Tuning a nanobody against a DUF2513 protein

The starting design is a 112-residue nanobody that lies against a mostly helical surface of its target, a DUF2513 domain-containing protein from the Bacillus subtilis group.

Target sequence: MQRDMDLIRKLLIGIVDRDFSSIYNEYSREVIDYHMDLLEQEGYIEYTFKTKSGSTIKGLTWKGHDFLEVIKKDTFWEKIKPELKKHTIPLSFEIIVPFIKEIIARQFSQEK

Starting nanobody: EVQLVESGGGLVQAGGSLRLSCVASGITVSDNLLAWYRQPPGNERDWVATIYAGITVYADSVKGRFTVSRDNAKNTLYLQMNSLEPEDTATYYCWDYFSKIWGQGTLVTVSS

All three CDR loops and part of the framework make contact, with several side chains gathered around target Phe108. Numbering runs sequentially along each chain, not by an antibody scheme. Every structure and binding change here is a computational prediction rather than an observation. Each design alters the parent sequence, the best one so far.

What does T50F do in CDR2, where Thr50 rests against target Ile104 and Phe108? The design ranks far worse than the parent sequence and has no reliable pose. The ring may lack room in these surroundings.

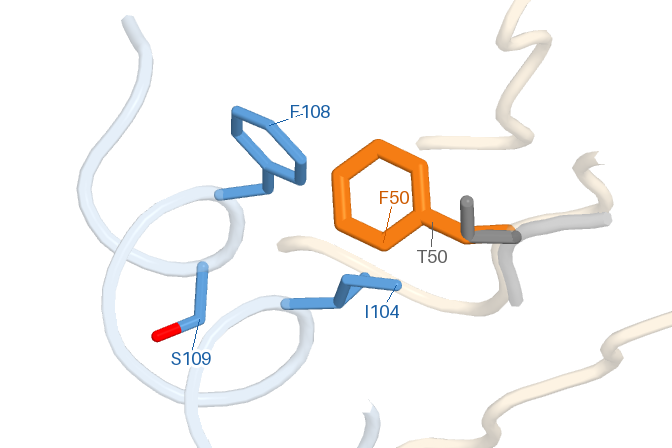
T50F, with the old side chain gray, the new one orange, and target Ile104, Phe108 and Ser109 blue. The close-ups each come from a single predicted structure, whose polar contacts are dashed; the text follows the consensus of the predictions, so the two can differ.

What about V57S, at a CDR2 valine touching target Lys101, Ile104 and Ala105? It is a much poorer predicted binder, with no dependable placement. Small, polar serine probably gives up packing without adding anything in return.

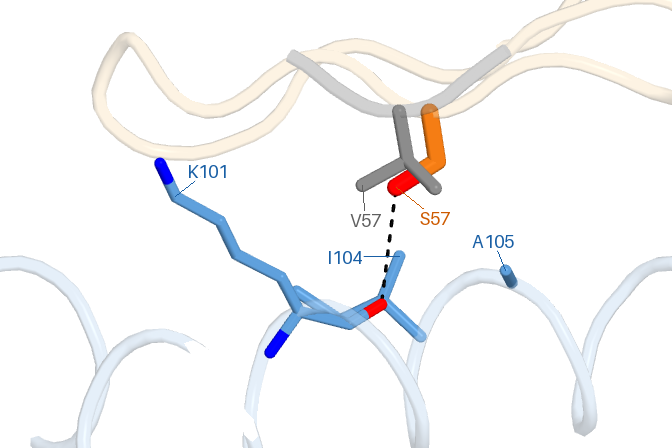
V57S beside target Lys101, Ile104 and Ala105.

How does Y52E + Y97N + F98I fare? CDR2's Tyr52 touches target Val70, Lys73 and Phe76, hydrogen bonding to Val70's backbone. In CDR3, Tyr97 meets target Lys79 and Phe108, and Phe98 meets target Lys73, Thr75 and Phe76. The design ranks worse. Glu52 forms a salt bridge with target Lys73 and Asn97 a hydrogen bond with target Lys79, but Ile98 only grazes target Thr75. The polar gains seemingly cannot offset three lost rings.

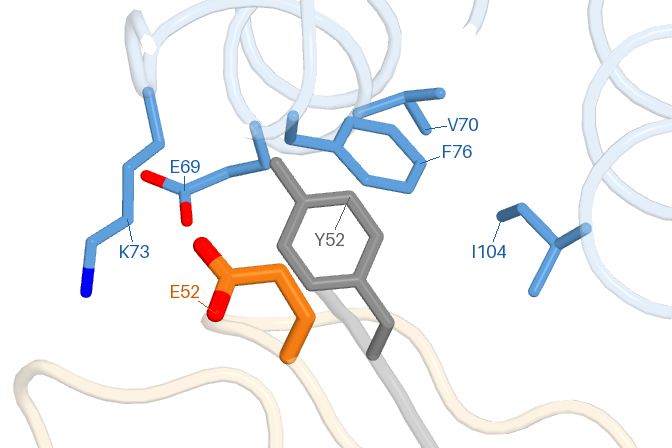
Y52E beside target Val70, Lys73 and Phe76.

What follows from Y97I alone, next to target Lys79 and Phe108? The ranking is far worse and the pose uncertain. Branched isoleucine may fit badly where a flat ring lay.

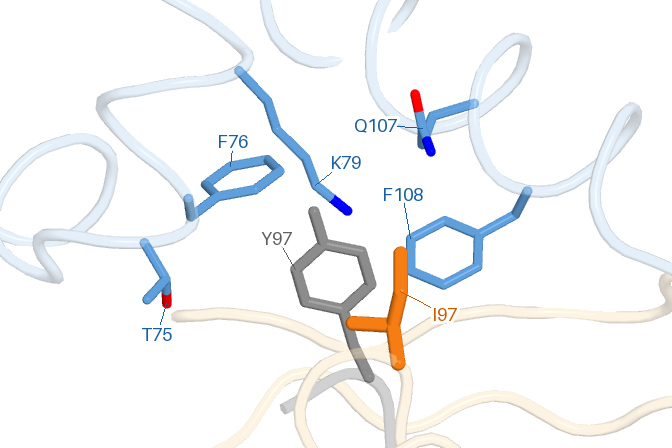
Y97I beside target Lys79 and Phe108.

How does CDR1 take D31R, where Asp31's backbone hydrogen bonds to target Lys73? The result is a poorer predicted binder. Arg31 merely brushes that lysine, and binder Phe98 loses target Thr75. Repulsion between positive charges is a plausible cause.

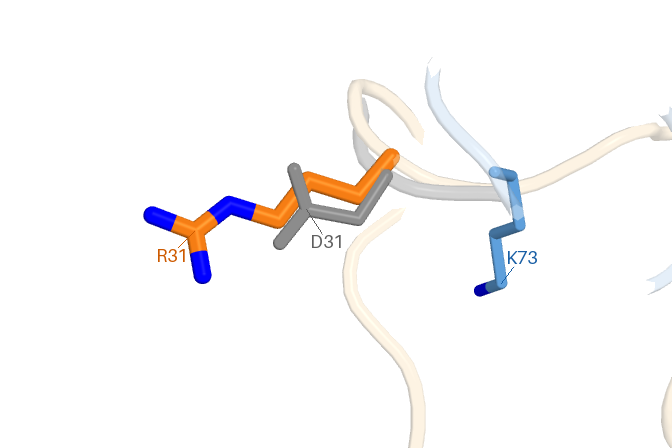
D31R beside target Lys73.

What happens with L33A + T50F + G54W? CDR1's Leu33 touches target Phe76 and Phe108, Thr50 touches target Ile104 and Phe108, and CDR2's Gly54 has no consistent partner. This design ranks better and becomes the parent sequence. Trp54 covers target Asp66, Glu69, Val70, Phe93 and Val97, hydrogen bonding to Asp66's backbone. Phe50 adds target Phe76 as Ala33 lets go, while binder Tyr52 loses its hydrogen bond. The new patch may help, and alanine may make room for Phe50, but neither effect is isolated.

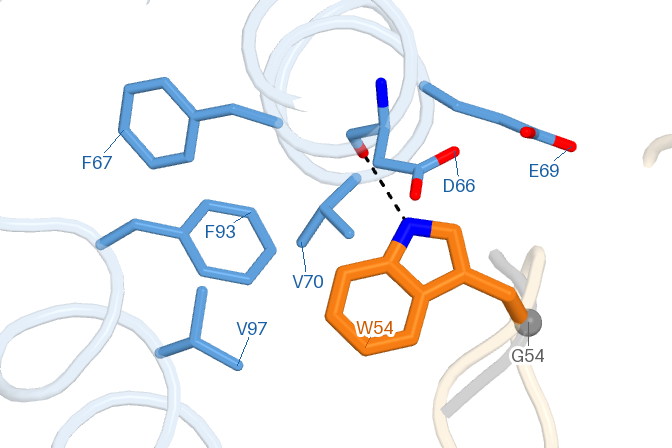
G54W beside target Asp66, Val70, Phe93 and Val97.

Where does Y52N lead, given that Tyr52 lies against target Val70, Lys73 and Phe76? To a much poorer predicted binder without a settled pose. Asparagine is probably too small and polar to cover that surface.

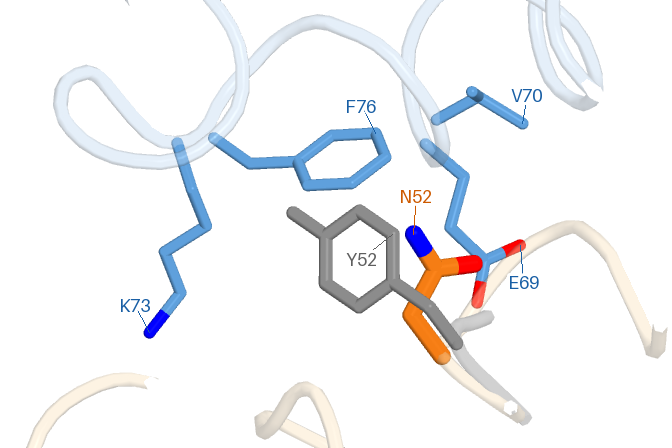
Y52N laid onto the earlier design's pose, with target Val70, Lys73 and Phe76.

What about Y52F + I55L + V57F? Tyr52 has those same partners, Ile55 touches target Val70 and Lys101, and Val57 touches target Lys101, Ile104 and Ala105. The combination ranks far worse and cannot be placed reliably. The missing hydroxyl or the bulk of Phe57 could be responsible.

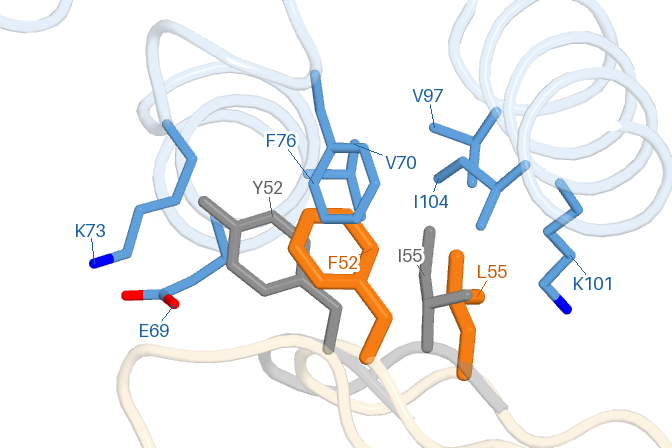
Y52F + I55L beside target Val70, Phe76 and Lys101.

How does F98I do alone, replacing the ring against target Lys73, Thr75 and Phe76? It ranks worse. Ile98 keeps only the lysine contact, suggesting that the ring's breadth matters.

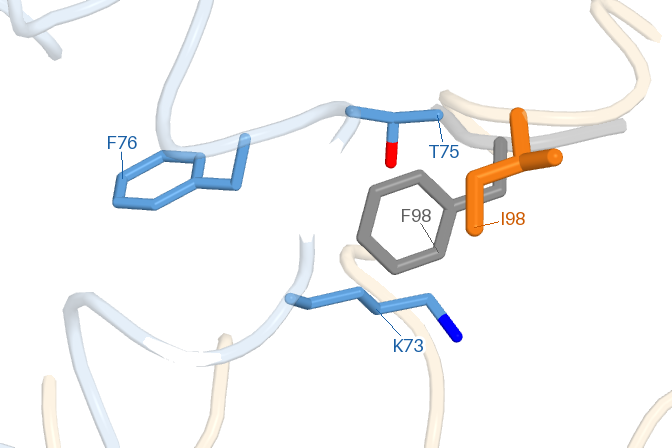
F98I beside target Lys73, Thr75 and Phe76.

And I55L alone, where CDR2 meets target Val70 and Lys101? This is a better predicted binder and the new parent sequence. Leu55 has the same partners, so the contacts do not explain the gain, though its different branching may fit more comfortably.

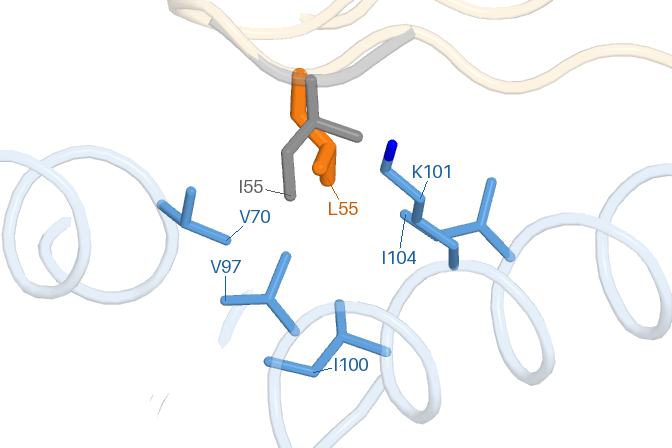
I55L beside target Val70, Val97 and Lys101.

What comes of W54A + Y97Q + F98E? Trp54 covers the patch around target Val70, Tyr97 meets target Lys79 and Phe108, and Phe98 meets target Lys73, Thr75 and Phe76. The design ranks far worse, and no convincing pose emerges. Removing three aromatic rings probably strips away too much packing.

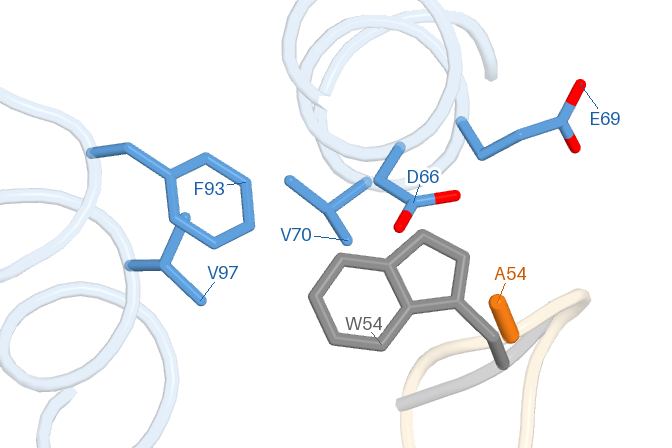
W54A beside target Asp66, Val70 and Phe93.

What does F50W do against target Phe76, Ile104 and Phe108? It makes a much poorer predicted binder. Trp50 retains all these partners, so contacts alone offer no explanation. The larger ring may strain the fit.

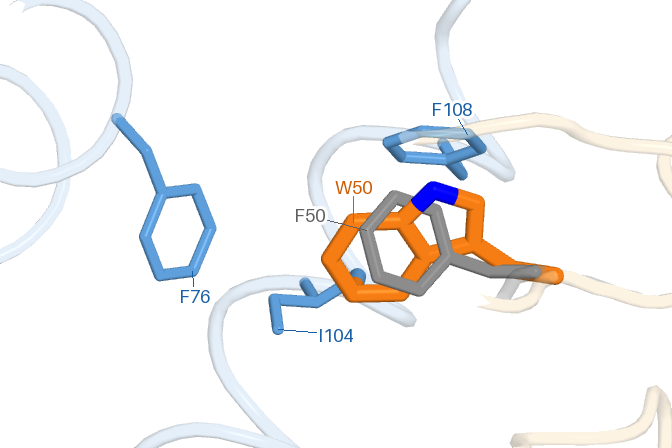
F50W beside target Phe76, Ile104 and Phe108.

How about W54K, where tryptophan spans target Asp66, Glu69, Val70, Phe93 and Val97? The ranking is worse. Lys54 forms a salt bridge with target Asp66 but loses the rest, suggesting that broad coverage is worth more here than a charge pair.

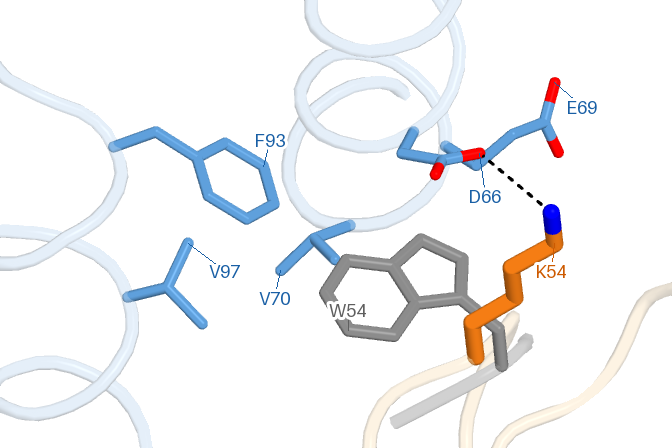
W54K beside target Asp66, Phe93 and Val97.

What is the effect of D31Y + F50I + Y97G? Asp31's backbone bonds to target Lys73, Phe50 touches target Phe76, Ile104 and Phe108, and Tyr97 touches target Lys79 and Phe108. Together they give a poorer predicted binder. Tyr31 leans on target Lys73 without the hydrogen bond, Ile50 misses target Phe76, and Gly97 makes no lasting contact. Gains elsewhere, including binder Ala35 and Tyr37 against target Phe108, apparently fall short of compensating.

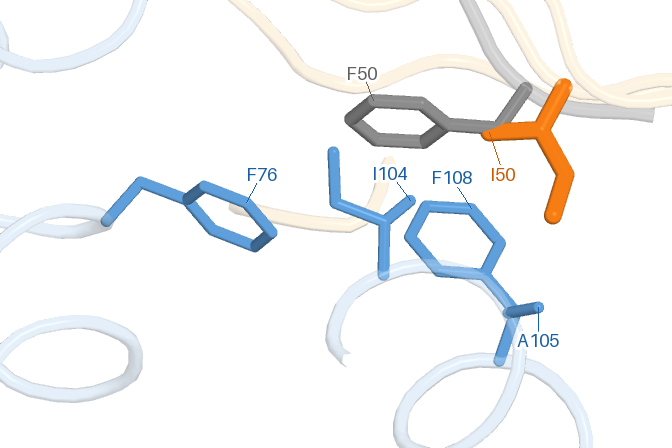
F50I beside target Phe76, Ile104 and Phe108.

How does Y52N + V57L + Y97S compare? Tyr52 sits on target Val70, Lys73 and Phe76, Val57 on target Lys101, Ile104 and Ala105, and Tyr97 on target Lys79 and Phe108. It ranks far worse, with no trustworthy pose. Y52N was already costly alone and could account for this, leaving leucine's own effect unknown.

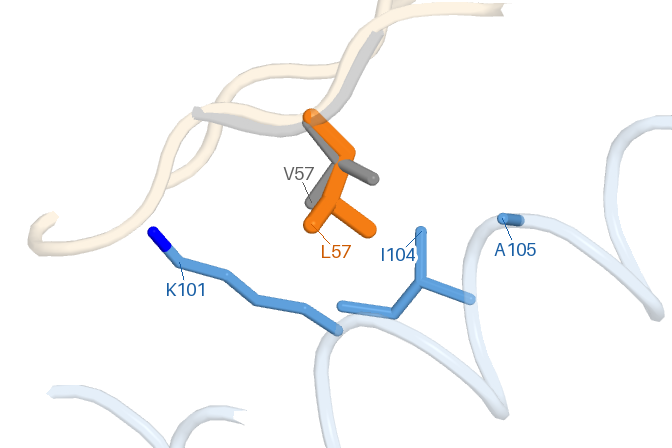
V57L laid onto the earlier design's pose, with target Lys101, Ile104 and Ala105.

What happens when V57E puts a charge where valine meets target Lys101, Ile104 and Ala105? The design ranks better and becomes the parent sequence. Glu57 touches only the lysine, but forms a salt bridge that probably supplies what serine could not. Nearby packing shifts too: binder Phe50 trades target Phe76 for Ala105, binder Ala33 picks up target Phe76, and binder Tyr97 leaves target Lys79.

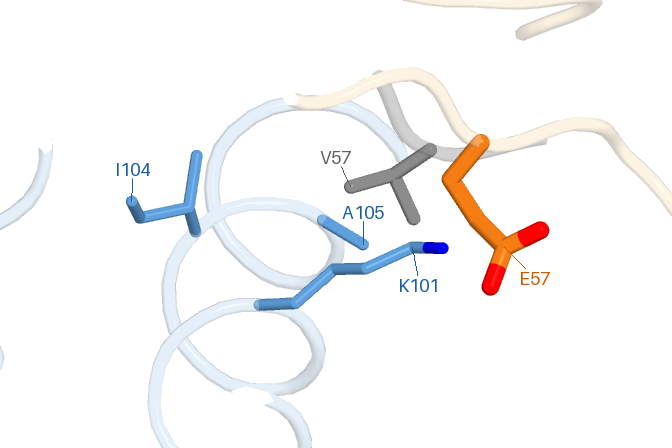
V57E beside target Lys101, Ile104 and Ala105.

What does T56W change in CDR2, where Thr56's backbone hydrogen bonds to target Lys101? The design ranks about the same, and the parent sequence stays. Trp56 keeps that bond, which likely depends little on the side chain.

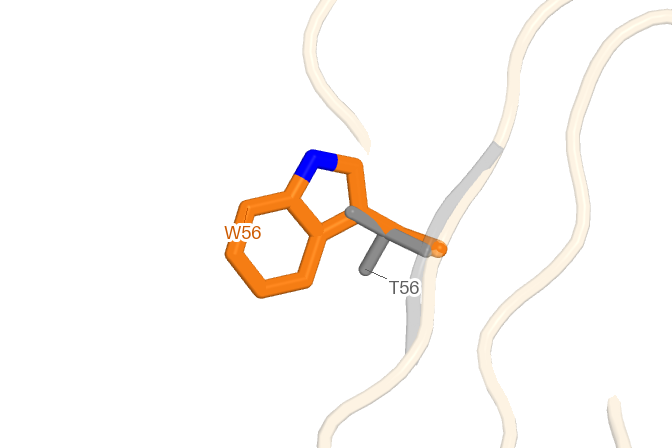
T56W, with no target residue near enough to draw.

The best design overall carries L33A + T50F + G54W + I55L + V57E. It is a far better predicted binder than the start, with a confidently modelled interface.

Final sequence: EVQLVESGGGLVQAGGSLRLSCVASGITVSDNALAWYRQPPGNERDWVAFIYAWLTEYADSVKGRFTVSRDNAKNTLYLQMNSLEPEDTATYYCWDYFSKIWGQGTLVTVSS

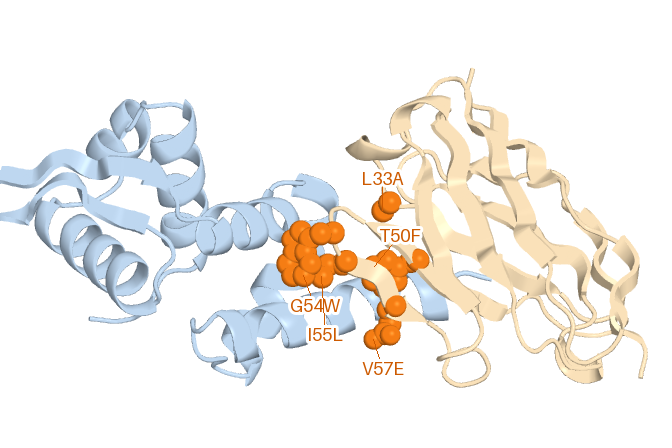
The final complex, with the target pale blue, the binder pale orange and the changed side chains as orange spheres.

For this target, the predictions favor broad aromatic packing plus a well-placed charge. In CDR2, that means Trp54 over target Val70, Phe93 and Val97, Tyr52 against target Lys73 and Phe76, and Leu55 and acidic Glu57 at target Lys101. Phe50 suits target Ile104 and Phe108 when accompanied by binder Ala33 and Trp54. In CDR3, rings are favored at Tyr97, by target Phe108, and Phe98, by target Thr75 and Phe76. Binder Tyr37, Trp47 and Trp95 also surround target Phe108, and binder Glu44 pairs with target Lys112, though these positions are untested.

The predictions argue against trading the binder's contact rings for smaller or charged side chains, even when a salt bridge results. They also disfavor tryptophan at binder position 50, serine at 57 and arginine at 31.